# Design review: an antibody Fv against a Kribbella SH3 domain-containing protein

The target is an SH3 domain-containing protein from Kribbella, or possibly one domain of it: MKAITMLRTATAVLAVGAAAMLGVGPAQAATTASDSVSVSATSATVIYDCIWKTDYGIYLFRTPTSTTADYFVGKGVLITDLGCTGPVDGRHYTDCGGGSRWVHIDGTKHGWAALSCITFQRRVVRA

The starting Fv, with heavy (HC) and light (LC) chains each numbered sequentially: VH: EVQLVESGGGLVQPGGSLRLSCAASGFTISKYIMHWVRQAPGKGLEWVAYIFPSDGSTSYADSVKGRFTISADTSKNTAYLQMNSLRAEDTAVYYCARLPEGGSFDRDDDYWGQGTLVTVSS VL: DIQMTQSPSSLSASVGDRVTITCRASQSIDSKLAWYQQKPGKAPKLLIYSASSLQSGVPSRFSGSGSGTDFTLTISSLQPEDFATYYCQQLWSVPFTFGQGTKVEIK

Every structure and every effect described here comes from computational prediction, not measurement.

## Heavy-chain contacts with the target's aromatic residues

For HC I33E + HC F105Y, the predicted binding outcome is a large loss against the starting design. Beforehand, HC I33 rests on target Y59 and F72, and HC F105 sits among target F61, R91, Y93 and W102. The variant cannot be placed reliably, so its contacts are unknown. A charge against aromatic rings is a plausible cost, though the added hydroxyl may also matter.

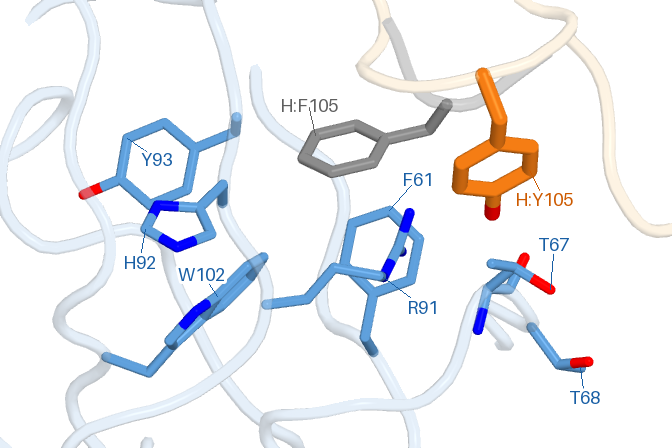
HC F105Y near target F61, R91, Y93 and W102, with the old side chain gray, the new one orange and target residues blue. In every panel, a dashed line is a polar contact in that particular model; the text goes by what most predictions agree on, which may be fewer bonds.

Following HC D55E + HC F105Y, predicted affinity falls far below that of the start. HC D55 touches target Y71, hydrogen-bonds to the backbone of target F72 and forms a salt bridge with target K109. No dependable complex emerges after the change. Glutamate keeps the charge but may overreach this network; alternatively, HC F105Y could account for both losses so far.

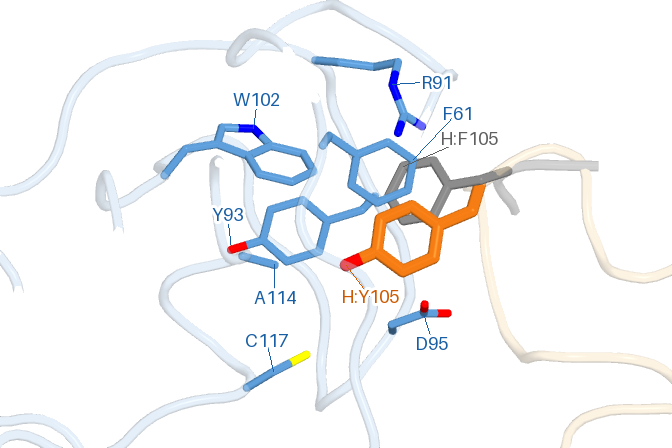
HC F105Y with target F61, R91, Y93, D95 and W102.

## CDR-H3, CDR-L3 and the CDR-H2 aspartate

The HC S104M + LC S93D design is a stronger predicted binder than the start and becomes the current lead. HC M104 keeps serine's backbone hydrogen bond to target D95 and adds packing against target D95 and C117. LC D93 reaches target K75, whereas serine had no consistent partner. HC F105 loses contact with target R91. Both the larger nonpolar surface and an acid near lysine could help, but their shares cannot be separated.

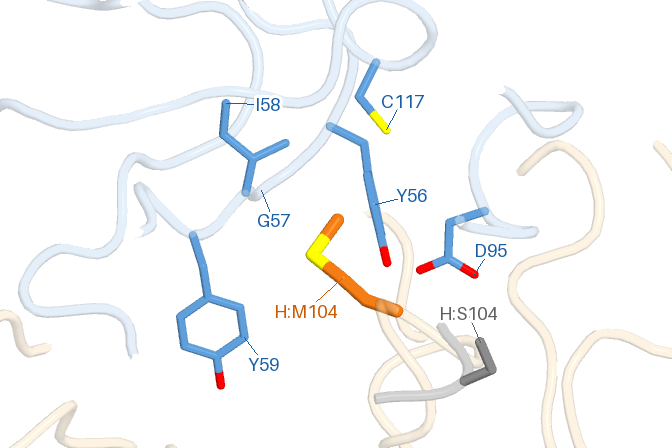
HC S104M with target Y56, Y59, D95 and C117.

The HC D55L substitution sharply reduces predicted affinity relative to the current lead and leaves the binding mode unresolved. Leucine is close to aspartate in size, but its side chain can form neither the hydrogen bond to target F72 nor the salt bridge to target K109. This single change suggests that those polar contacts matter.

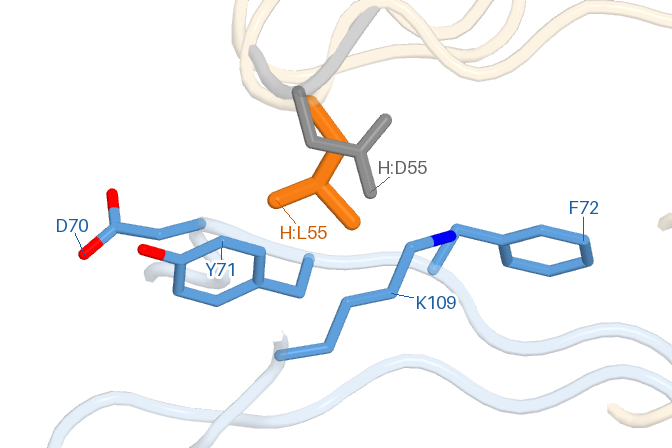
HC D55L beside target D70, Y71, F72 and K109.

For LC W92Y, the computed outcome is a gain, and this design becomes the current lead. Tyrosine lies against target Y56 and K75 as tryptophan did, while a hydrogen bond from LC D30 to target Y56, seen in the starting design, reappears. The smaller ring may let neighboring residues settle more favorably.

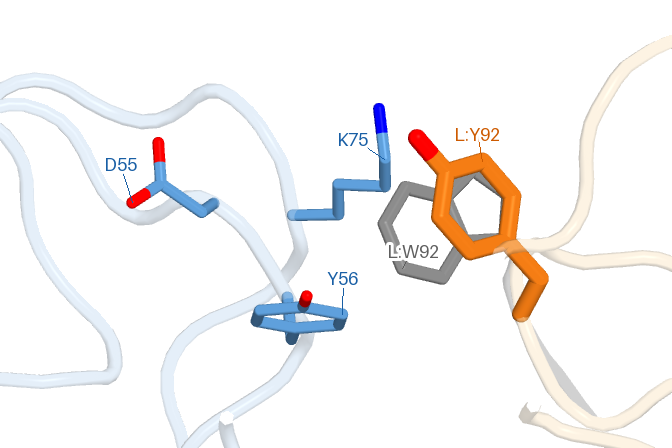
LC W92Y beside target D55, Y56 and K75.

After HC F52W + LC D93Y, modelled affinity drops steeply from the current lead. HC F52 fits against target Y59, D70, Y71 and F72, and LC D93 meets target K75. With no trustworthy structure for the variant, two explanations remain open: tryptophan may crowd a close-fitting site, and tyrosine removes the negative charge beside the lysine.

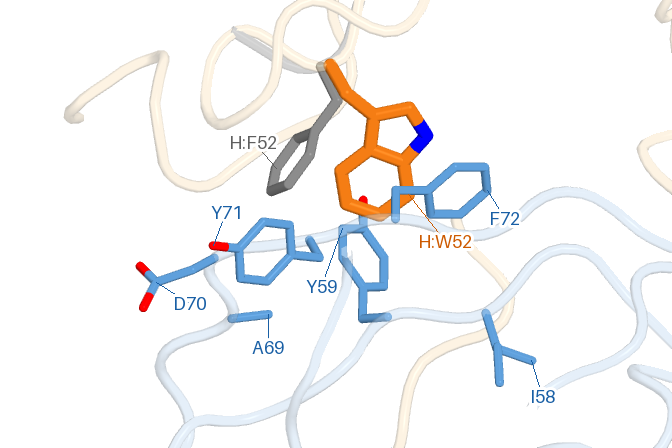
HC F52W among target Y59, D70, Y71 and F72.

The HC D106G + LC D93S design is predicted to bind far more weakly than the current lead, and its placement is uncertain. Restoring serine presumably gives up the contact of LC D93 with target K75. HC D106 has no persistent target partner, so contacts cannot explain any part it plays, although glycine might loosen CDR-H3.

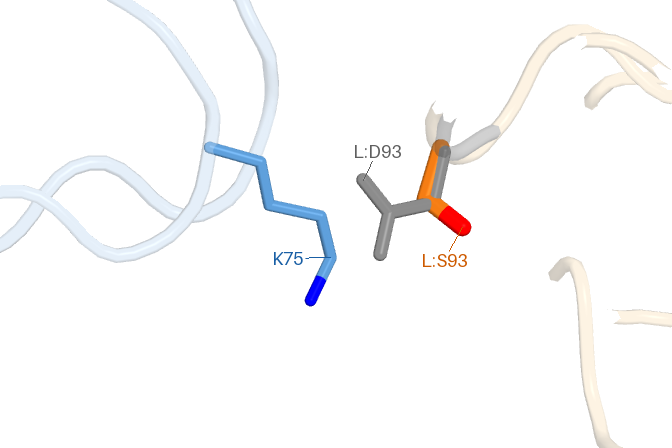
LC D93S beside target K75.

## Around target Y59 and the D70 to F72 strand

Together, HC Y32H + HC D55L greatly reduce expected affinity against the current lead, yielding no reliable complex. HC Y32 only grazes target Y59, while HC D55 bonds to target F72 and K109. HC D55L has already caused a large loss alone, so this design says little about histidine.

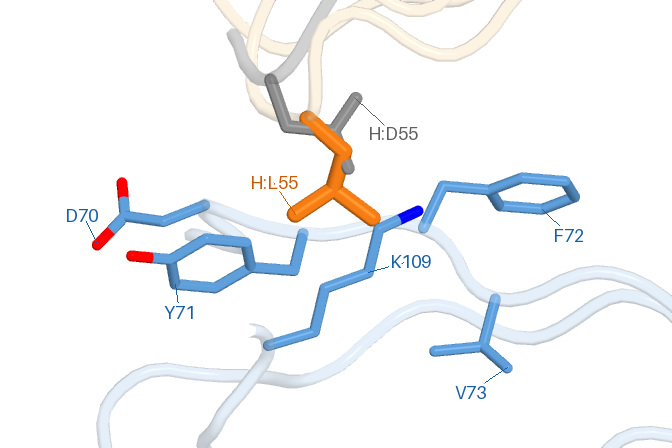
HC D55L with target Y71, F72, V73 and K109.

For HC I33V + HC D55N, the predicted result is a large loss against the current lead, with no settled binding geometry. Valine trims the side chain that covers target Y59 and F72. Asparagine retains aspartate's shape and can hydrogen-bond, but cannot form the salt bridge to target K109. Either seemingly conservative change could be responsible.

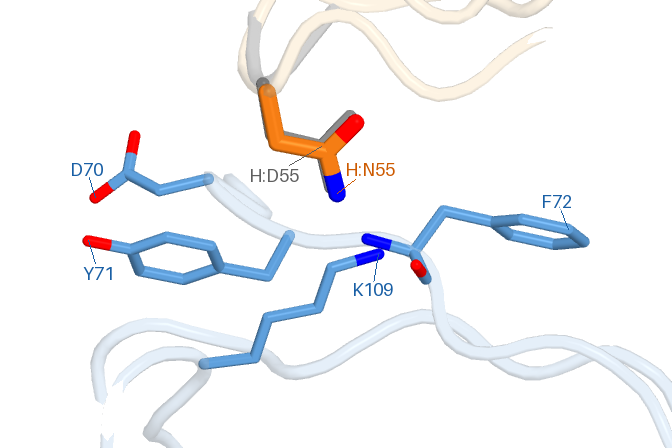
HC D55N near target D70, Y71, F72 and K109.

With HC S54L + HC F105L, computed affinity decreases from the current lead. HC L54 still touches target D70 but lacks serine's hydrogen bond to that residue's backbone. HC F105 lies against target Y59 and F61 in the current lead, and leucine keeps both partners. The missing bond is the visible cost, though losing ring-to-ring packing may contribute.

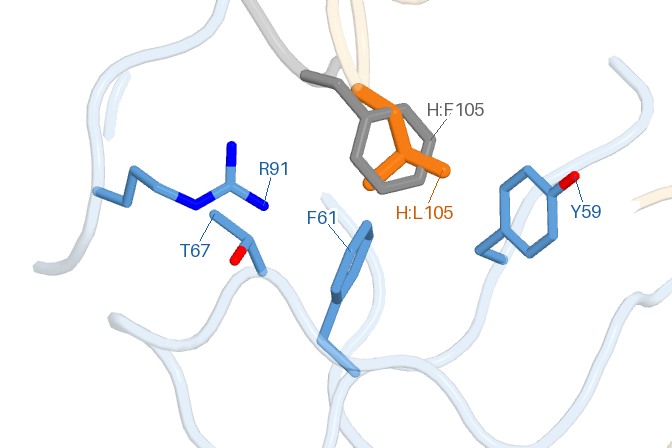
HC F105L with target Y59, F61, T67 and R91.

The HC S54G + HC D55F design is a much weaker predicted binder than the current lead. Its contacts cannot be assigned, but glycine lacks the hydroxyl available to the backbone of target D70, and phenylalanine cannot replace aspartate's bonds to target F72 and K109. The pair probably strips CDR-H2 of much of its polar hold on the strand.

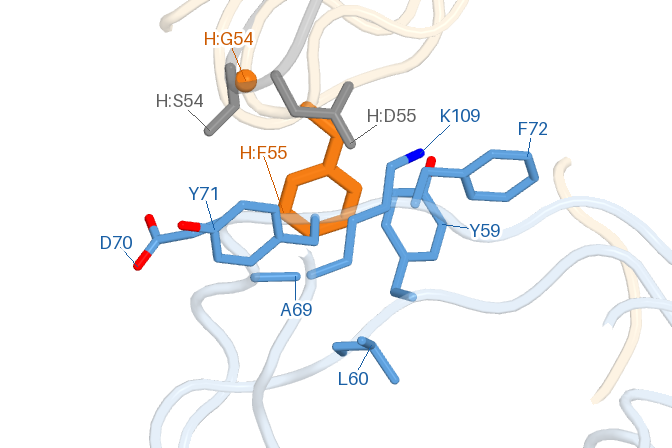
HC S54G + HC D55F along target D70, Y71, F72 and K109.

The HC I33P + HC S54K substitutions cut modelled affinity far below the current lead, leaving no credible pose. The original residues cover target Y59 and F72 and hydrogen-bond to target D70, respectively. Proline may distort CDR-H1, and lysine may be too long to take over serine's backbone contact, despite the acid nearby.

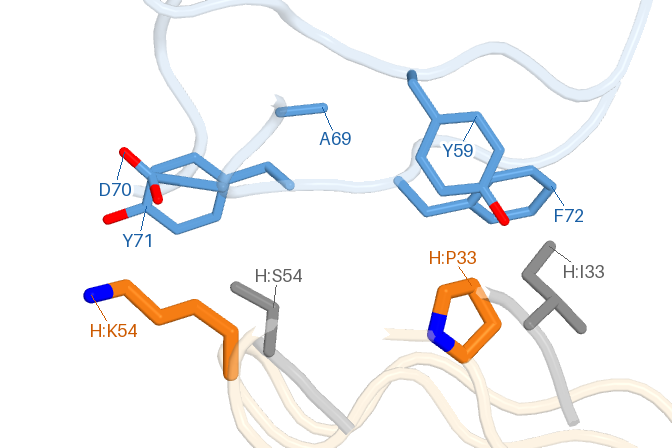
HC I33P + HC S54K near target Y59, D70 and F72.

For HC F52L alone, the expected binding outcome is a large loss relative to the current lead. Phenylalanine spans target Y59, D70, Y71 and F72, whereas the leucine variant has no well-defined position on the target. Hydrophobicity alone appears insufficient here, probably because a flat ring fits these aromatic neighbors better than a branched chain.

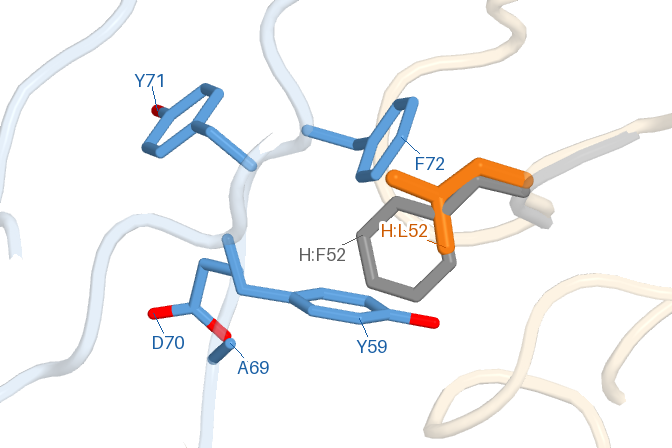
HC F52L among target Y59, A69, D70, Y71 and F72.

## The CDR-H3 tip and surrounding loops

Following HC Y50W + HC G103I, predicted affinity decreases from the current lead. Tryptophan turns a marginal contact with target F72 into steady packing. HC I103 meets target Y56, G57 and I58, but glycine's backbone-to-backbone hydrogen bond with target T94 is gone. The added packing brings no net benefit, perhaps because CDR-H3 must shift to accommodate a β-branched residue.

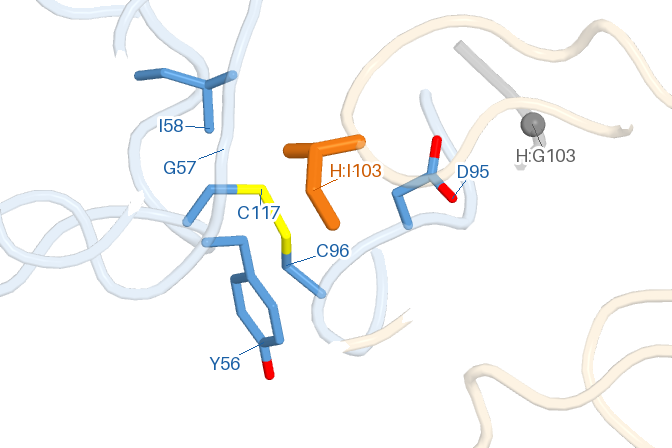
HC G103I with target Y56, G57, I58 and D95.

The HC I33L + HC G103R design is a stronger predicted binder than the current lead and replaces it. HC L33 retains packing on target Y59 and F72 and adds a backbone hydrogen bond to that tyrosine. HC R103 trades glycine's bond with target T94 for a backbone hydrogen bond to target D95; no salt bridge appears, so the contacts give no reason to credit its charge.

Nearby, HC Y50 gains packing against target F72, HC F52 against target A69 and HC F105 against target T67, while HC E101 loses its packing against target Y59. This suggests a broader resettling of the heavy-chain loops, attributable to neither substitution alone.

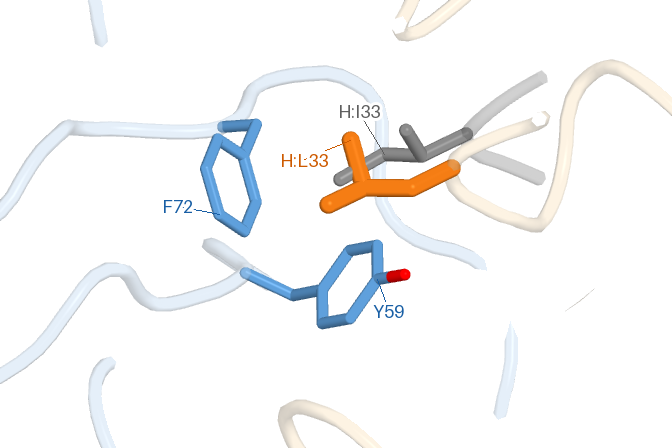
HC I33L beside target Y59 and F72.

The LC D30E + LC Y49Q substitutions reduce computed affinity relative to the current lead. Glutamate preserves both the packing and the hydrogen bond with target Y56. Glutamine at the framework position gives up a faint contact with target T94, and LC Y92 loses a hydrogen bond to target K75. That indirect loss may matter, although which substitution causes it is unclear.

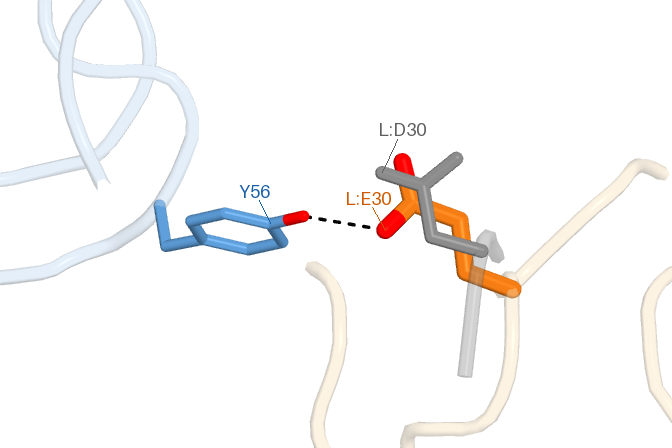
LC D30E beside target Y56.

For HC M104S + LC D93N, the predicted outcome is a loss against the current lead. There, HC M104 contacts target F61, Y93, D95 and A114 and makes a backbone hydrogen bond to target R91; serine touches only target T94 and D95. The heavy-chain contacts with target A69 and T67 also disappear. LC N93 stays against target K75 but has no charge. Reduced packing and weaker electrostatic attraction are both plausible causes.

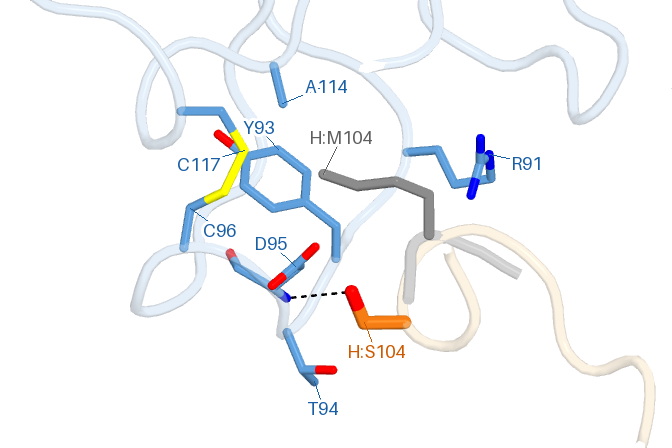
HC M104S with target R91, Y93, T94, D95 and A114.

## The interface as a whole

The best design carries HC I33L + HC G103R + HC S104M + LC W92Y + LC S93D. It is predicted to bind far better than the start, and its interface is modelled with confidence.

Its sequence: VH: EVQLVESGGGLVQPGGSLRLSCAASGFTISKYLMHWVRQAPGKGLEWVAYIFPSDGSTSYADSVKGRFTISADTSKNTAYLQMNSLRAEDTAVYYCARLPEGRMFDRDDDYWGQGTLVTVSS VL: DIQMTQSPSSLSASVGDRVTITCRASQSIDSKLAWYQQKPGKAPKLLIYSASSLQSGVPSRFSGSGSGTDFTLTISSLQPEDFATYYCQQLYDVPFTFGQGTKVEIK

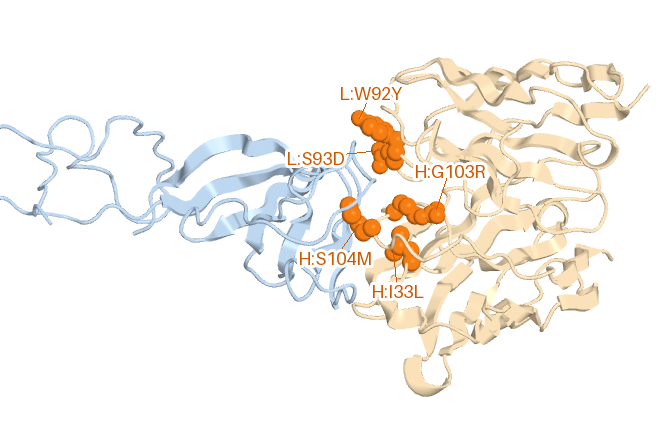
The whole final complex, with the target pale blue, the binder pale orange and side chains that differ from the start as orange spheres.

The predictions favor a binder that holds the target's D70 to F72 strand with the original CDR-H2. That means phenylalanine at HC 52, small hydrogen-bonding serines at HC 54 and HC 57, and aspartate at HC 55 facing target K109. Single substitutions support HC F52 and HC D55 directly, while the case for HC S57 rests on contacts alone.

Around this core, they favor leucine or isoleucine at HC 33 against target Y59 and F72, and methionine and phenylalanine at HC 104 and HC 105 around target F61. Arginine at HC 103, favored together with HC L33, offers its backbone to target D95. On the light chain, tyrosine is preferred to tryptophan at LC 92, with aspartates at LC 30 and LC 93 facing target Y56 and K75, respectively. The unchanged LC K32 forms a salt bridge with target D95.

The predictions argue most clearly against replacing HC F52 or HC D55, since every design that does so fares far worse. Evidence from paired substitutions, which is less direct, also discourages a charge or proline at HC 33, replacing HC S54 or HC F105, and removing the acid at LC 93.